Mutations in a nanobody modelled against a DUF2093 domain-containing protein

The starting design was a 118-residue nanobody (VHH) that lay against a helical stretch of a DUF2093 domain-containing protein and the loops around it. All structures and binding effects described here were predicted by a model, and experiments might show otherwise.

Target sequence: MNRFEGSGNREAKIRYLDGDFQIVLPGSHVTCATSGKLIPLDELRYWSVARQEPYADAEASFEGDKRAGILPNQRR

Starting nanobody: QVQLVEYGGGSVQAGGYLRLSCVASGSTFSIDVMGWYRQAPGKERELVASISSGGSTTYADSVKGRFTISRDNAKNTVYLQMNSLKPEDTAVYYCAAHSGYPGSTPYWGQGTQVTVSS

Computed backbone of the complex, before any changes:
């Protein structure tokens, strides 16, 4: 099912992939893992595949790395 | 692969100033957001400032009015002008960057030490 807008005020369940995401359960939004902000699916651009976490913006993504213990200068 | 290298750290007396820079290299995508975090001994890493490719800025309350972030998109370089430095600003300062590619991870630099003595 591919309707993430117009599904009322339900939170979607998303499988996050590199470069794309898949809707597992339809909904209108997801919740940013670090800020708690609601993210409409048509505005969702930031996520971690490894942690399966969505983020509202780049700063929230930085915070996700911080909370996960990603140290500066770790390999890569 | 994006690599971030910080420059400009050092020691200054309180009330002094420093200018940090961070150069991003190796990206095949535009760098969407660049920024600075800092971590003092025994404290959590905290956001200092960030700037989008379009020039939108964010600052921590503790640095507003004293620090200015800017960037040169042609050089993929971000700058942090640090004025009116206080001993509380002593920390390792880390450059961070995020491309606009969906699902990409942030990049982090190795850090540069800033020490402000009274």
């Amino acid at each position: 099912m591919n309707r993430f807008e117009g599904s009322g005020n339900r939170e979607a369940k998303i499988r996050y992939l590199d470069g794309d995401f898949q809707i597992v359960l339809p909904g209108s939004h997801v919740t940013c893992a670090t800020s708690g902000k609601l993210i409409p699916l048509d505005e969702l651009r930031y996520w971690s595949v490894a942690r399966q976490e969505p983020y509202a913006d780049a700063e929230a993504s930085f915070e996700g790395d911080k909370r996960a213990g990603i140290l500066p200068n770790q390999r890569r | 692969q994006v690599q971030l290298v910080e420059y400009g750290g050092g020691s200054v007396q309180a009330g002094g100033y420093l200018r940090l820079s961070c150069v991003a290299s190796g990206s095949t995508f535009s760098i969407d957001v660049m920024g600075w975090y800092r971590q003092a001994p025994g404290k959590e890493r905290e956001l200092v400032a960030s700037i989008s490719s379009g020039g939108s800025t964010t600052y921590a309350d503790s640095v507003k009015g004293r620090f200015t972030i800017s960037r040169d998109n042609a050089k993929n370089t971000v700058y942090l002008q640090m004025n009116s430095l206080k001993p509380e600003d002593t920390a390792v300062y880390y450059c961070a960057a995020h491309s606009g590619y969906p699902g990409s991870t942030p990049y982090w630099g190795q850090g540069t030490q800033v020490t402000v003595s009274s």

Residues are numbered sequentially along each chain, not by an antibody scheme. The nanobody's V33, Y37, A96, H98, P106 and W108 surrounded target F62, and its CDR3 reached across to target G19 and W47. Nanobody D32 and S50 hydrogen-bonded to target Y46 and E59, respectively, while framework E44 and R45 met target K66. Each candidate was made from, and compared with, the best design so far.

The first candidate, G100W+P106H, altered CDR3, where G100 had no steady target contact and P106 rested on target S61, F62 and D65. It ranked far lower, and no reliable pose emerged. Histidine may have fitted poorly against the helix, or tryptophan may have distorted the loop; the two effects could not be separated.

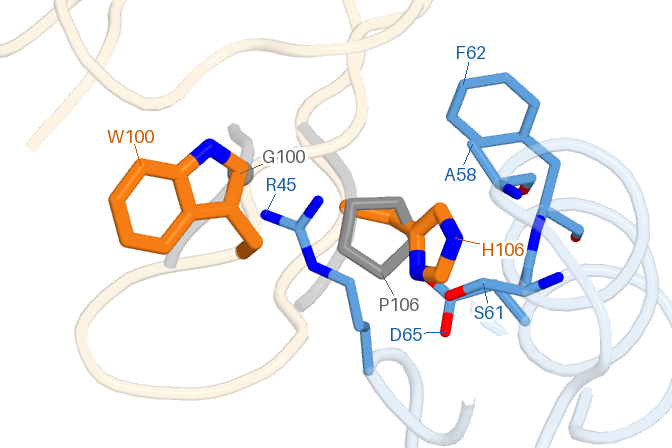
G100W+P106H overlaid on the earlier pose near target R45, S61, F62 and D65, with old side chains gray, new ones orange and target residues blue. Only one of the repeated predictions is pictured each time, with dashes for its possible hydrogen bonds; the text counts only contacts that most of the models share.

H98E replaced a CDR3 histidine that packed against target Y46, A58 and F62 and hydrogen-bonded to S61. The mutation was predicted to impair binding severely, and the nanobody could not be placed with confidence. Glutamate probably suited this site poorly because it removed a ring and brought negative charge toward an acidic helix.

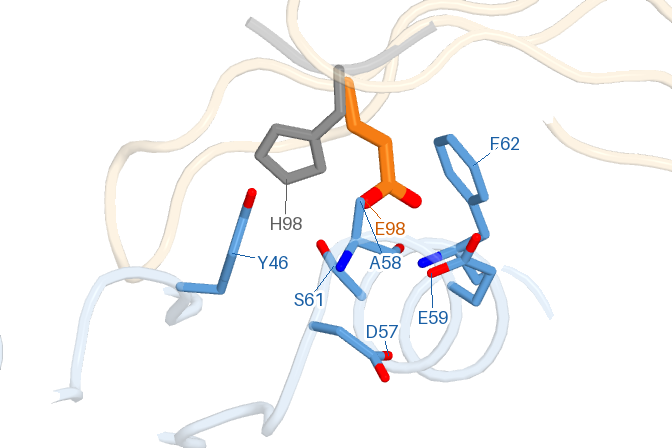
H98E overlaid on the earlier pose beside target Y46, A58, S61 and F62.

Y101T changed the CDR3 tyrosine lying against target G19. This candidate ranked lower. Threonine only grazed target R45, neighbouring P102 lost its packing and backbone hydrogen bond with G19, and S50 no longer packed on target E59. A small, branched side chain may have supported the loop less well than a ring.

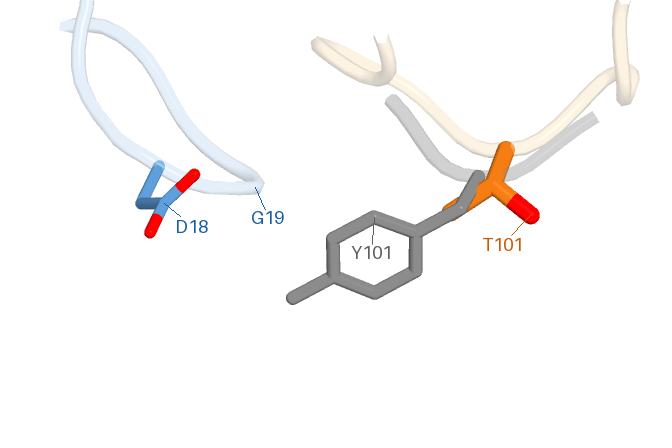
Y101T beside target D18 and G19.

Y101F removed only the hydroxyl from the same tyrosine at target G19. Predicted binding was essentially unchanged, and the tyrosine was kept. Phenylalanine also just brushed target R45, and P102 again lost its G19 contacts. Those losses alone therefore did not explain the threonine result, and the ring seemed to matter more than the hydroxyl.

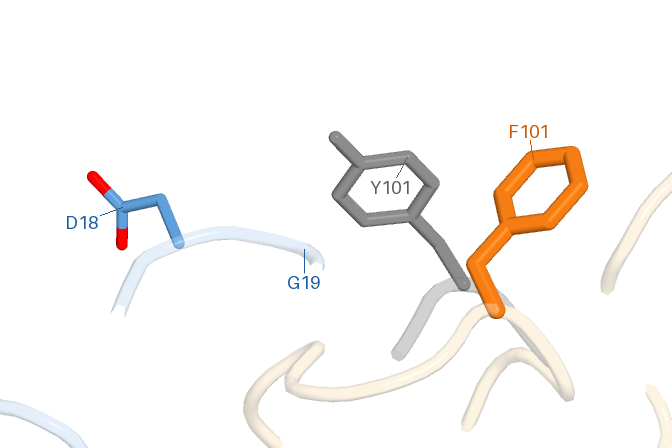
Y101F beside target D18 and G19.

In CDR2, S50L replaced a serine that both touched and hydrogen-bonded to target E59. It was predicted to stabilize the complex and was carried forward. Leucine packed against E59 and reached target F62 as well. Extending the nonpolar cover of that ring apparently outweighed the loss of the hydrogen bond, of the salt bridge from nanobody E44 to target K66, and of P102's packing on target G19.

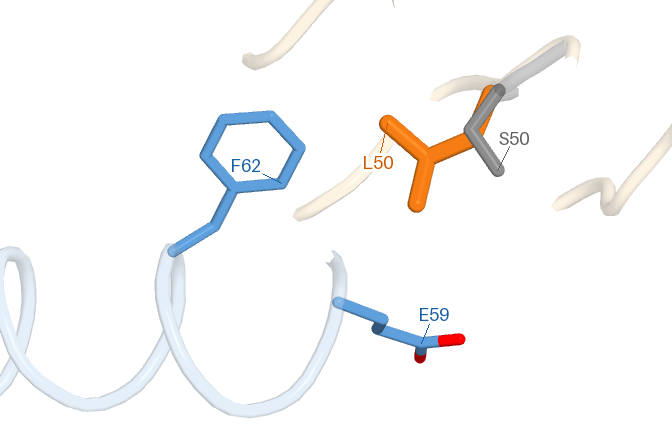
S50L with target E59 and F62.

Y101H+P102Y changed adjacent CDR3 residues that rested on target G19 and W47, respectively. The pair was predicted to impair binding. Histidine scarcely reached target R45, while the new tyrosine packed on target F21, R45 and W47, and nanobody D32 lost its hydrogen bond to target Y46. The broader packing may not have compensated for giving up proline's rigidity.

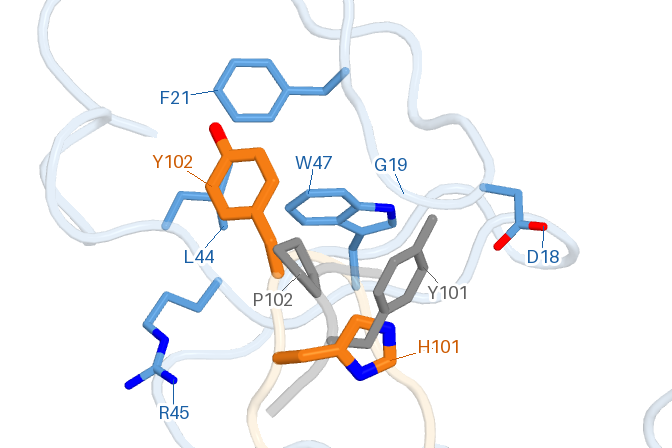
Y101H+P102Y near target G19, F21, R45 and W47.

P102D placed an acid where the proline met target W47. It ranked below the best design so far, although aspartate kept that contact and formed a salt bridge with target R45. Exposed salt bridges often contribute little, and the proline may have been more useful in shaping the loop.

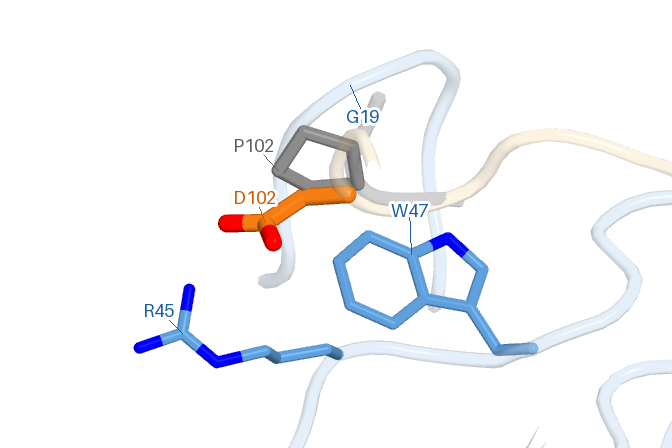
P102D with target G19, R45 and W47.

L50K exchanged the leucine on target E59 and F62 for lysine. The model predicted a large destabilization of the complex. Lysine packed on E59 and formed a salt bridge with it, but left F62. The ion pair probably did not repay the lost nonpolar contact and the cost of partly burying a charge.

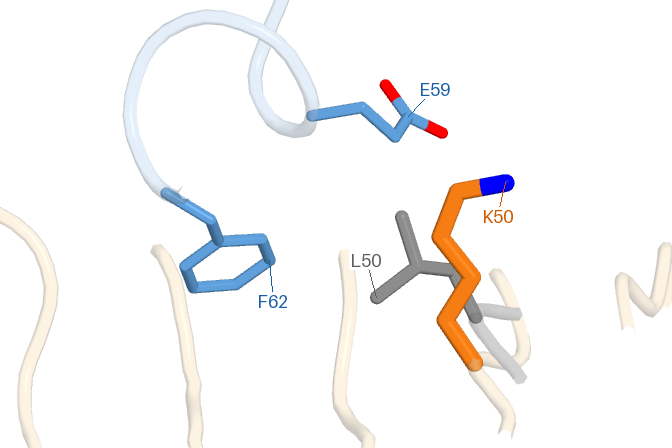
L50K with target E59 and F62.

T58Y+H98Y combined a mutation in CDR2, where T58 lightly touched target E59, with one at the histidine contacting target Y46, A58, S61 and F62. The candidate ranked much lower and yielded no dependable pose. Tyrosine may have been too large for the histidine's site, although T58Y could also have been responsible.

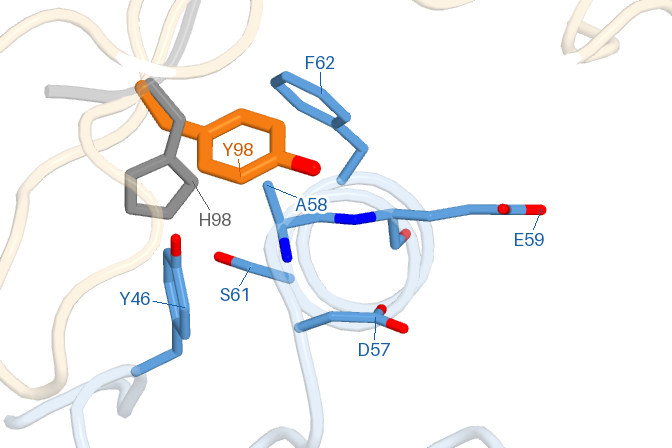
H98Y overlaid on the earlier pose near target Y46, A58, S61 and F62.

D32S+L50R altered the CDR1 aspartate bonded to target Y46 and the leucine on target E59 and F62. Together they were predicted to impair binding. Serine barely reached Y46, and arginine, like lysine, paired with E59 without touching F62; H98 gained packing on target S61. The result was consistent with a charge being unfavorable at position 50, though D32S was not tested alone.

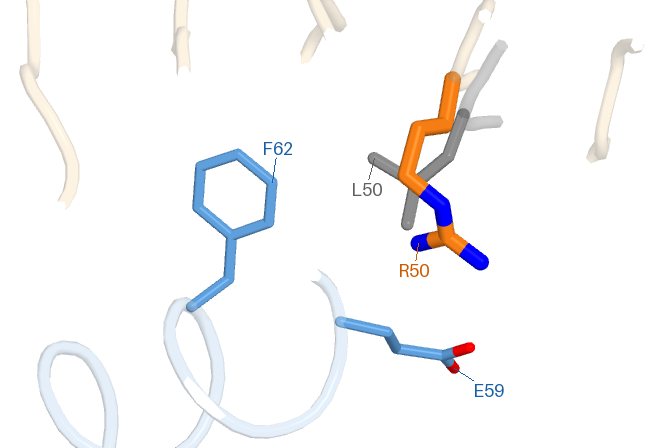
L50R with target E59 and F62.

Y101H+Y107W changed the tyrosine on target G19 and another CDR3 tyrosine with no persistent target contact. The candidate ranked about level and was not adopted. Histidine again grazed target R45, and tryptophan found no steady partner. Position 101 thus appeared to tolerate another ring, making P102Y the likelier cause of the earlier decline with Y101H+P102Y.

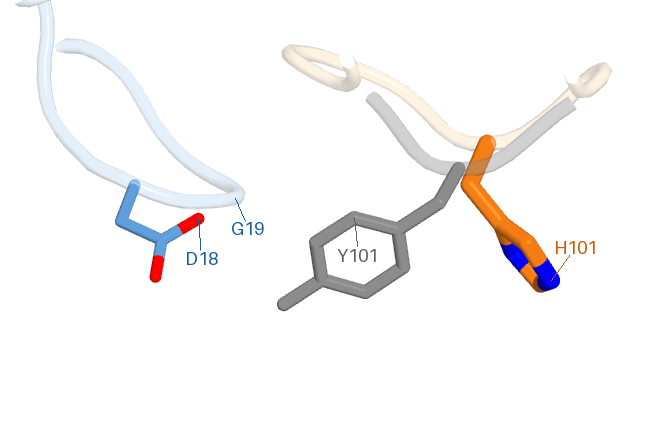
Y101H beside target D18 and G19.

A96D replaced the alanine at the base of CDR3 that lay against target F62. A severe impairment of binding was predicted, with no trustworthy pose. A carboxylate enclosed beside that ring would probably have lost its water without gaining a partner.

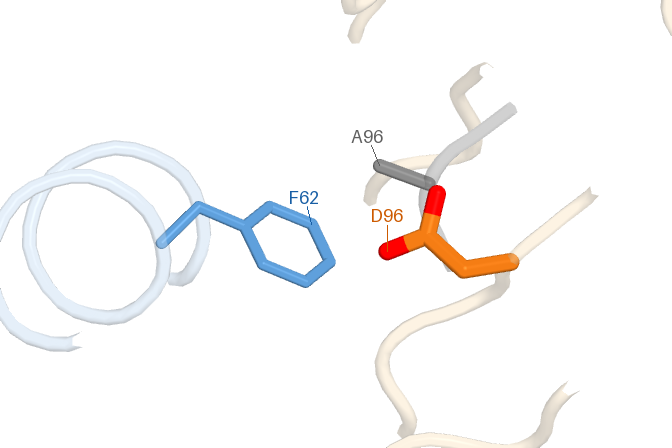
A96D overlaid on the earlier pose beside target F62.

G103P+Y107F changed a CDR3 glycine that made a backbone-to-backbone hydrogen bond with target R45, along with Y107, which had no steady contact. The combination was predicted to destabilize the complex. Proline packed on target G19 instead, and phenylalanine brushed target F62. Nanobody R45 and H98 gained packing on target L71 and S61, respectively, while V33 left F62. Proline lacks an amide hydrogen and restricts the backbone, which may explain the missing bond, but neither mutation was isolated.

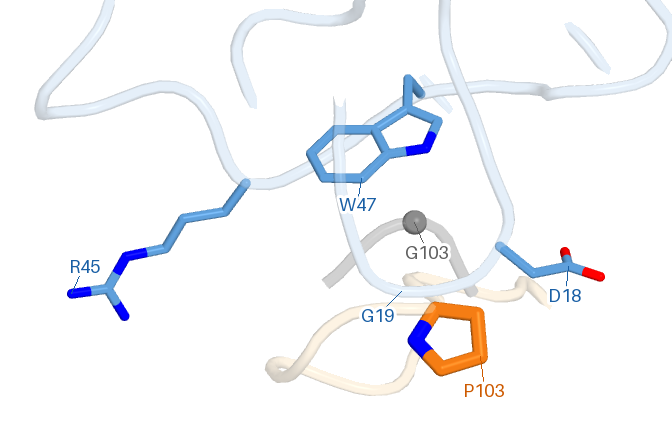
G103P near target G19, R45 and W47.

A96V enlarged the alanine against target F62 by two methyl groups. It was predicted to improve binding and joined S50L in the best design so far. Valine kept the F62 contact, nanobody L47 now packed on target E59, and P102 returned to target G19, although V33 lost touch with F62. Valine probably filled the space beside the ring more completely while keeping it nonpolar.

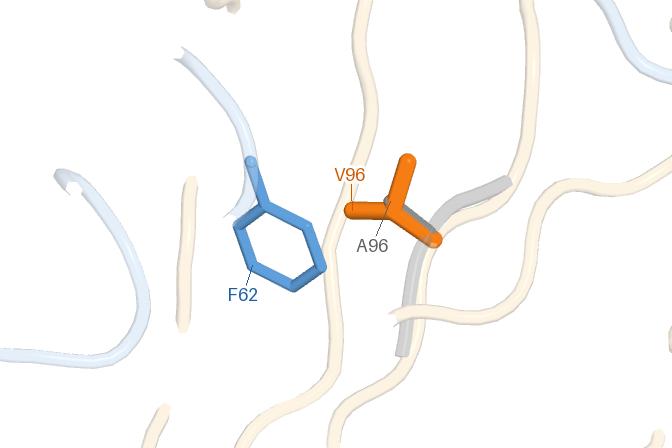
A96V with target F62.

G100S+T105A altered two CDR3 residues, neither in steady contact with the target. This candidate ranked higher, and both mutations were retained. Serine still had no lasting contact, whereas alanine packed against target R75. That contact may have helped, or serine may have reduced the loop's flexibility; the gain could not be assigned to either alone.

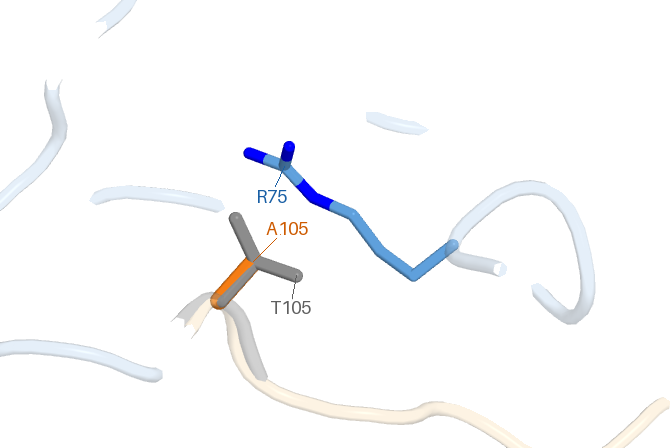
T105A with target R75.

G103A added a methyl group to the glycine whose backbone bonded to target R45. It was predicted to destabilize the complex greatly. Alanine made no steady contact, and nanobody Y101, P102 and P106 lost their packing on target G19, W47 and S61, respectively, although H98 gained packing on S61. The loop probably needed a backbone conformation or close approach that only glycine allowed.

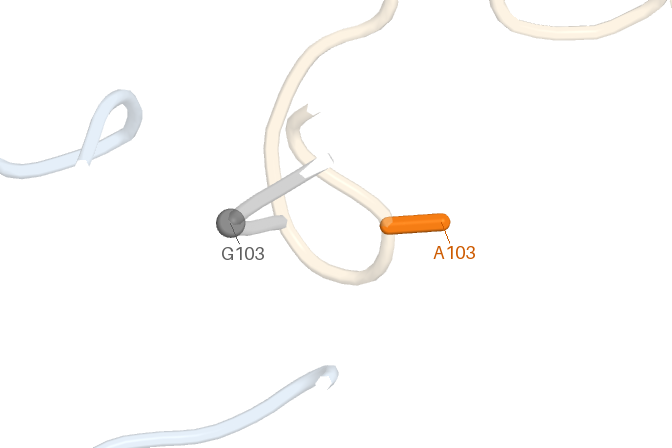
G103A with the earlier nanobody overlaid on the new pose, and no target residue close enough to be drawn.

F29S+S104T changed a CDR1 phenylalanine with no steady target contact and a CDR3 serine that just touched target W47. Its rank was about the same, and it was set aside. Serine 29 likewise made no steady contact, and threonine still only grazed W47, suggesting that both positions were peripheral. Nanobody H98 gained packing on target S61, while D32 lost its bond to target Y46.

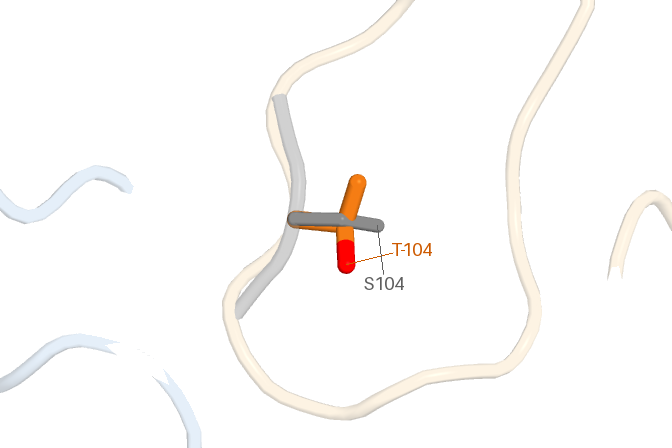
S104T, with no target residue close enough to be drawn.

The best design overall carried S50L+A96V+G100S+T105A. It ranked far above the starting design, and its interface was predicted with confidence.

Final nanobody: QVQLVEYGGGSVQAGGYLRLSCVASGSTFSIDVMGWYRQAPGKERELVALISSGGSTTYADSVKGRFTISRDNAKNTVYLQMNSLKPEDTAVYYCVAHSSYPGSAPYWGQGTQVTVSS

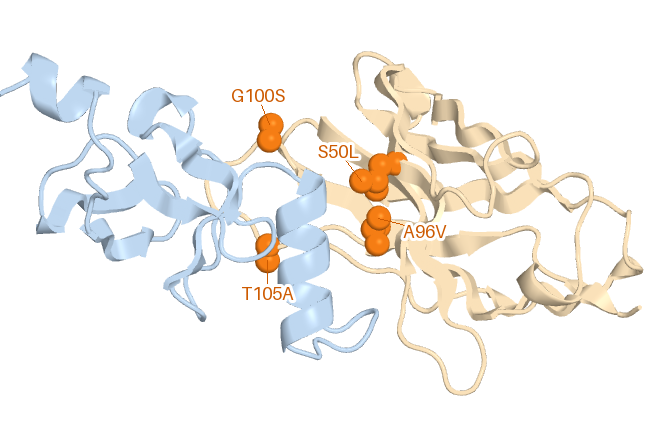
The final complex, with the target pale blue, the nanobody pale orange and side chains that differ from the start as orange spheres.

The predictions favored a close, uncharged enclosure of target F62, formed in the final design by nanobody V33, Y37, L50, V96, H98, P106 and W108. Leucine at 50 and valine at 96 were the preferred side chains among those tried, and every replacement of H98 ranked far lower. Hydrogen bonds bordered this core, from nanobody Y37, H98 and W108 to target E63, S61 and D65, respectively. In CDR3, the predictions favored a ring at 101, proline at 102 and glycine at 103, which together met the target loops at G19, R45 and W47. Serine at 100 and alanine at 105 were favored as a pair. They argued against adding a side chain at 103, placing charge beside F62 at 50, 96 or 98, and trading leucine 50 or proline 102 for a salt bridge.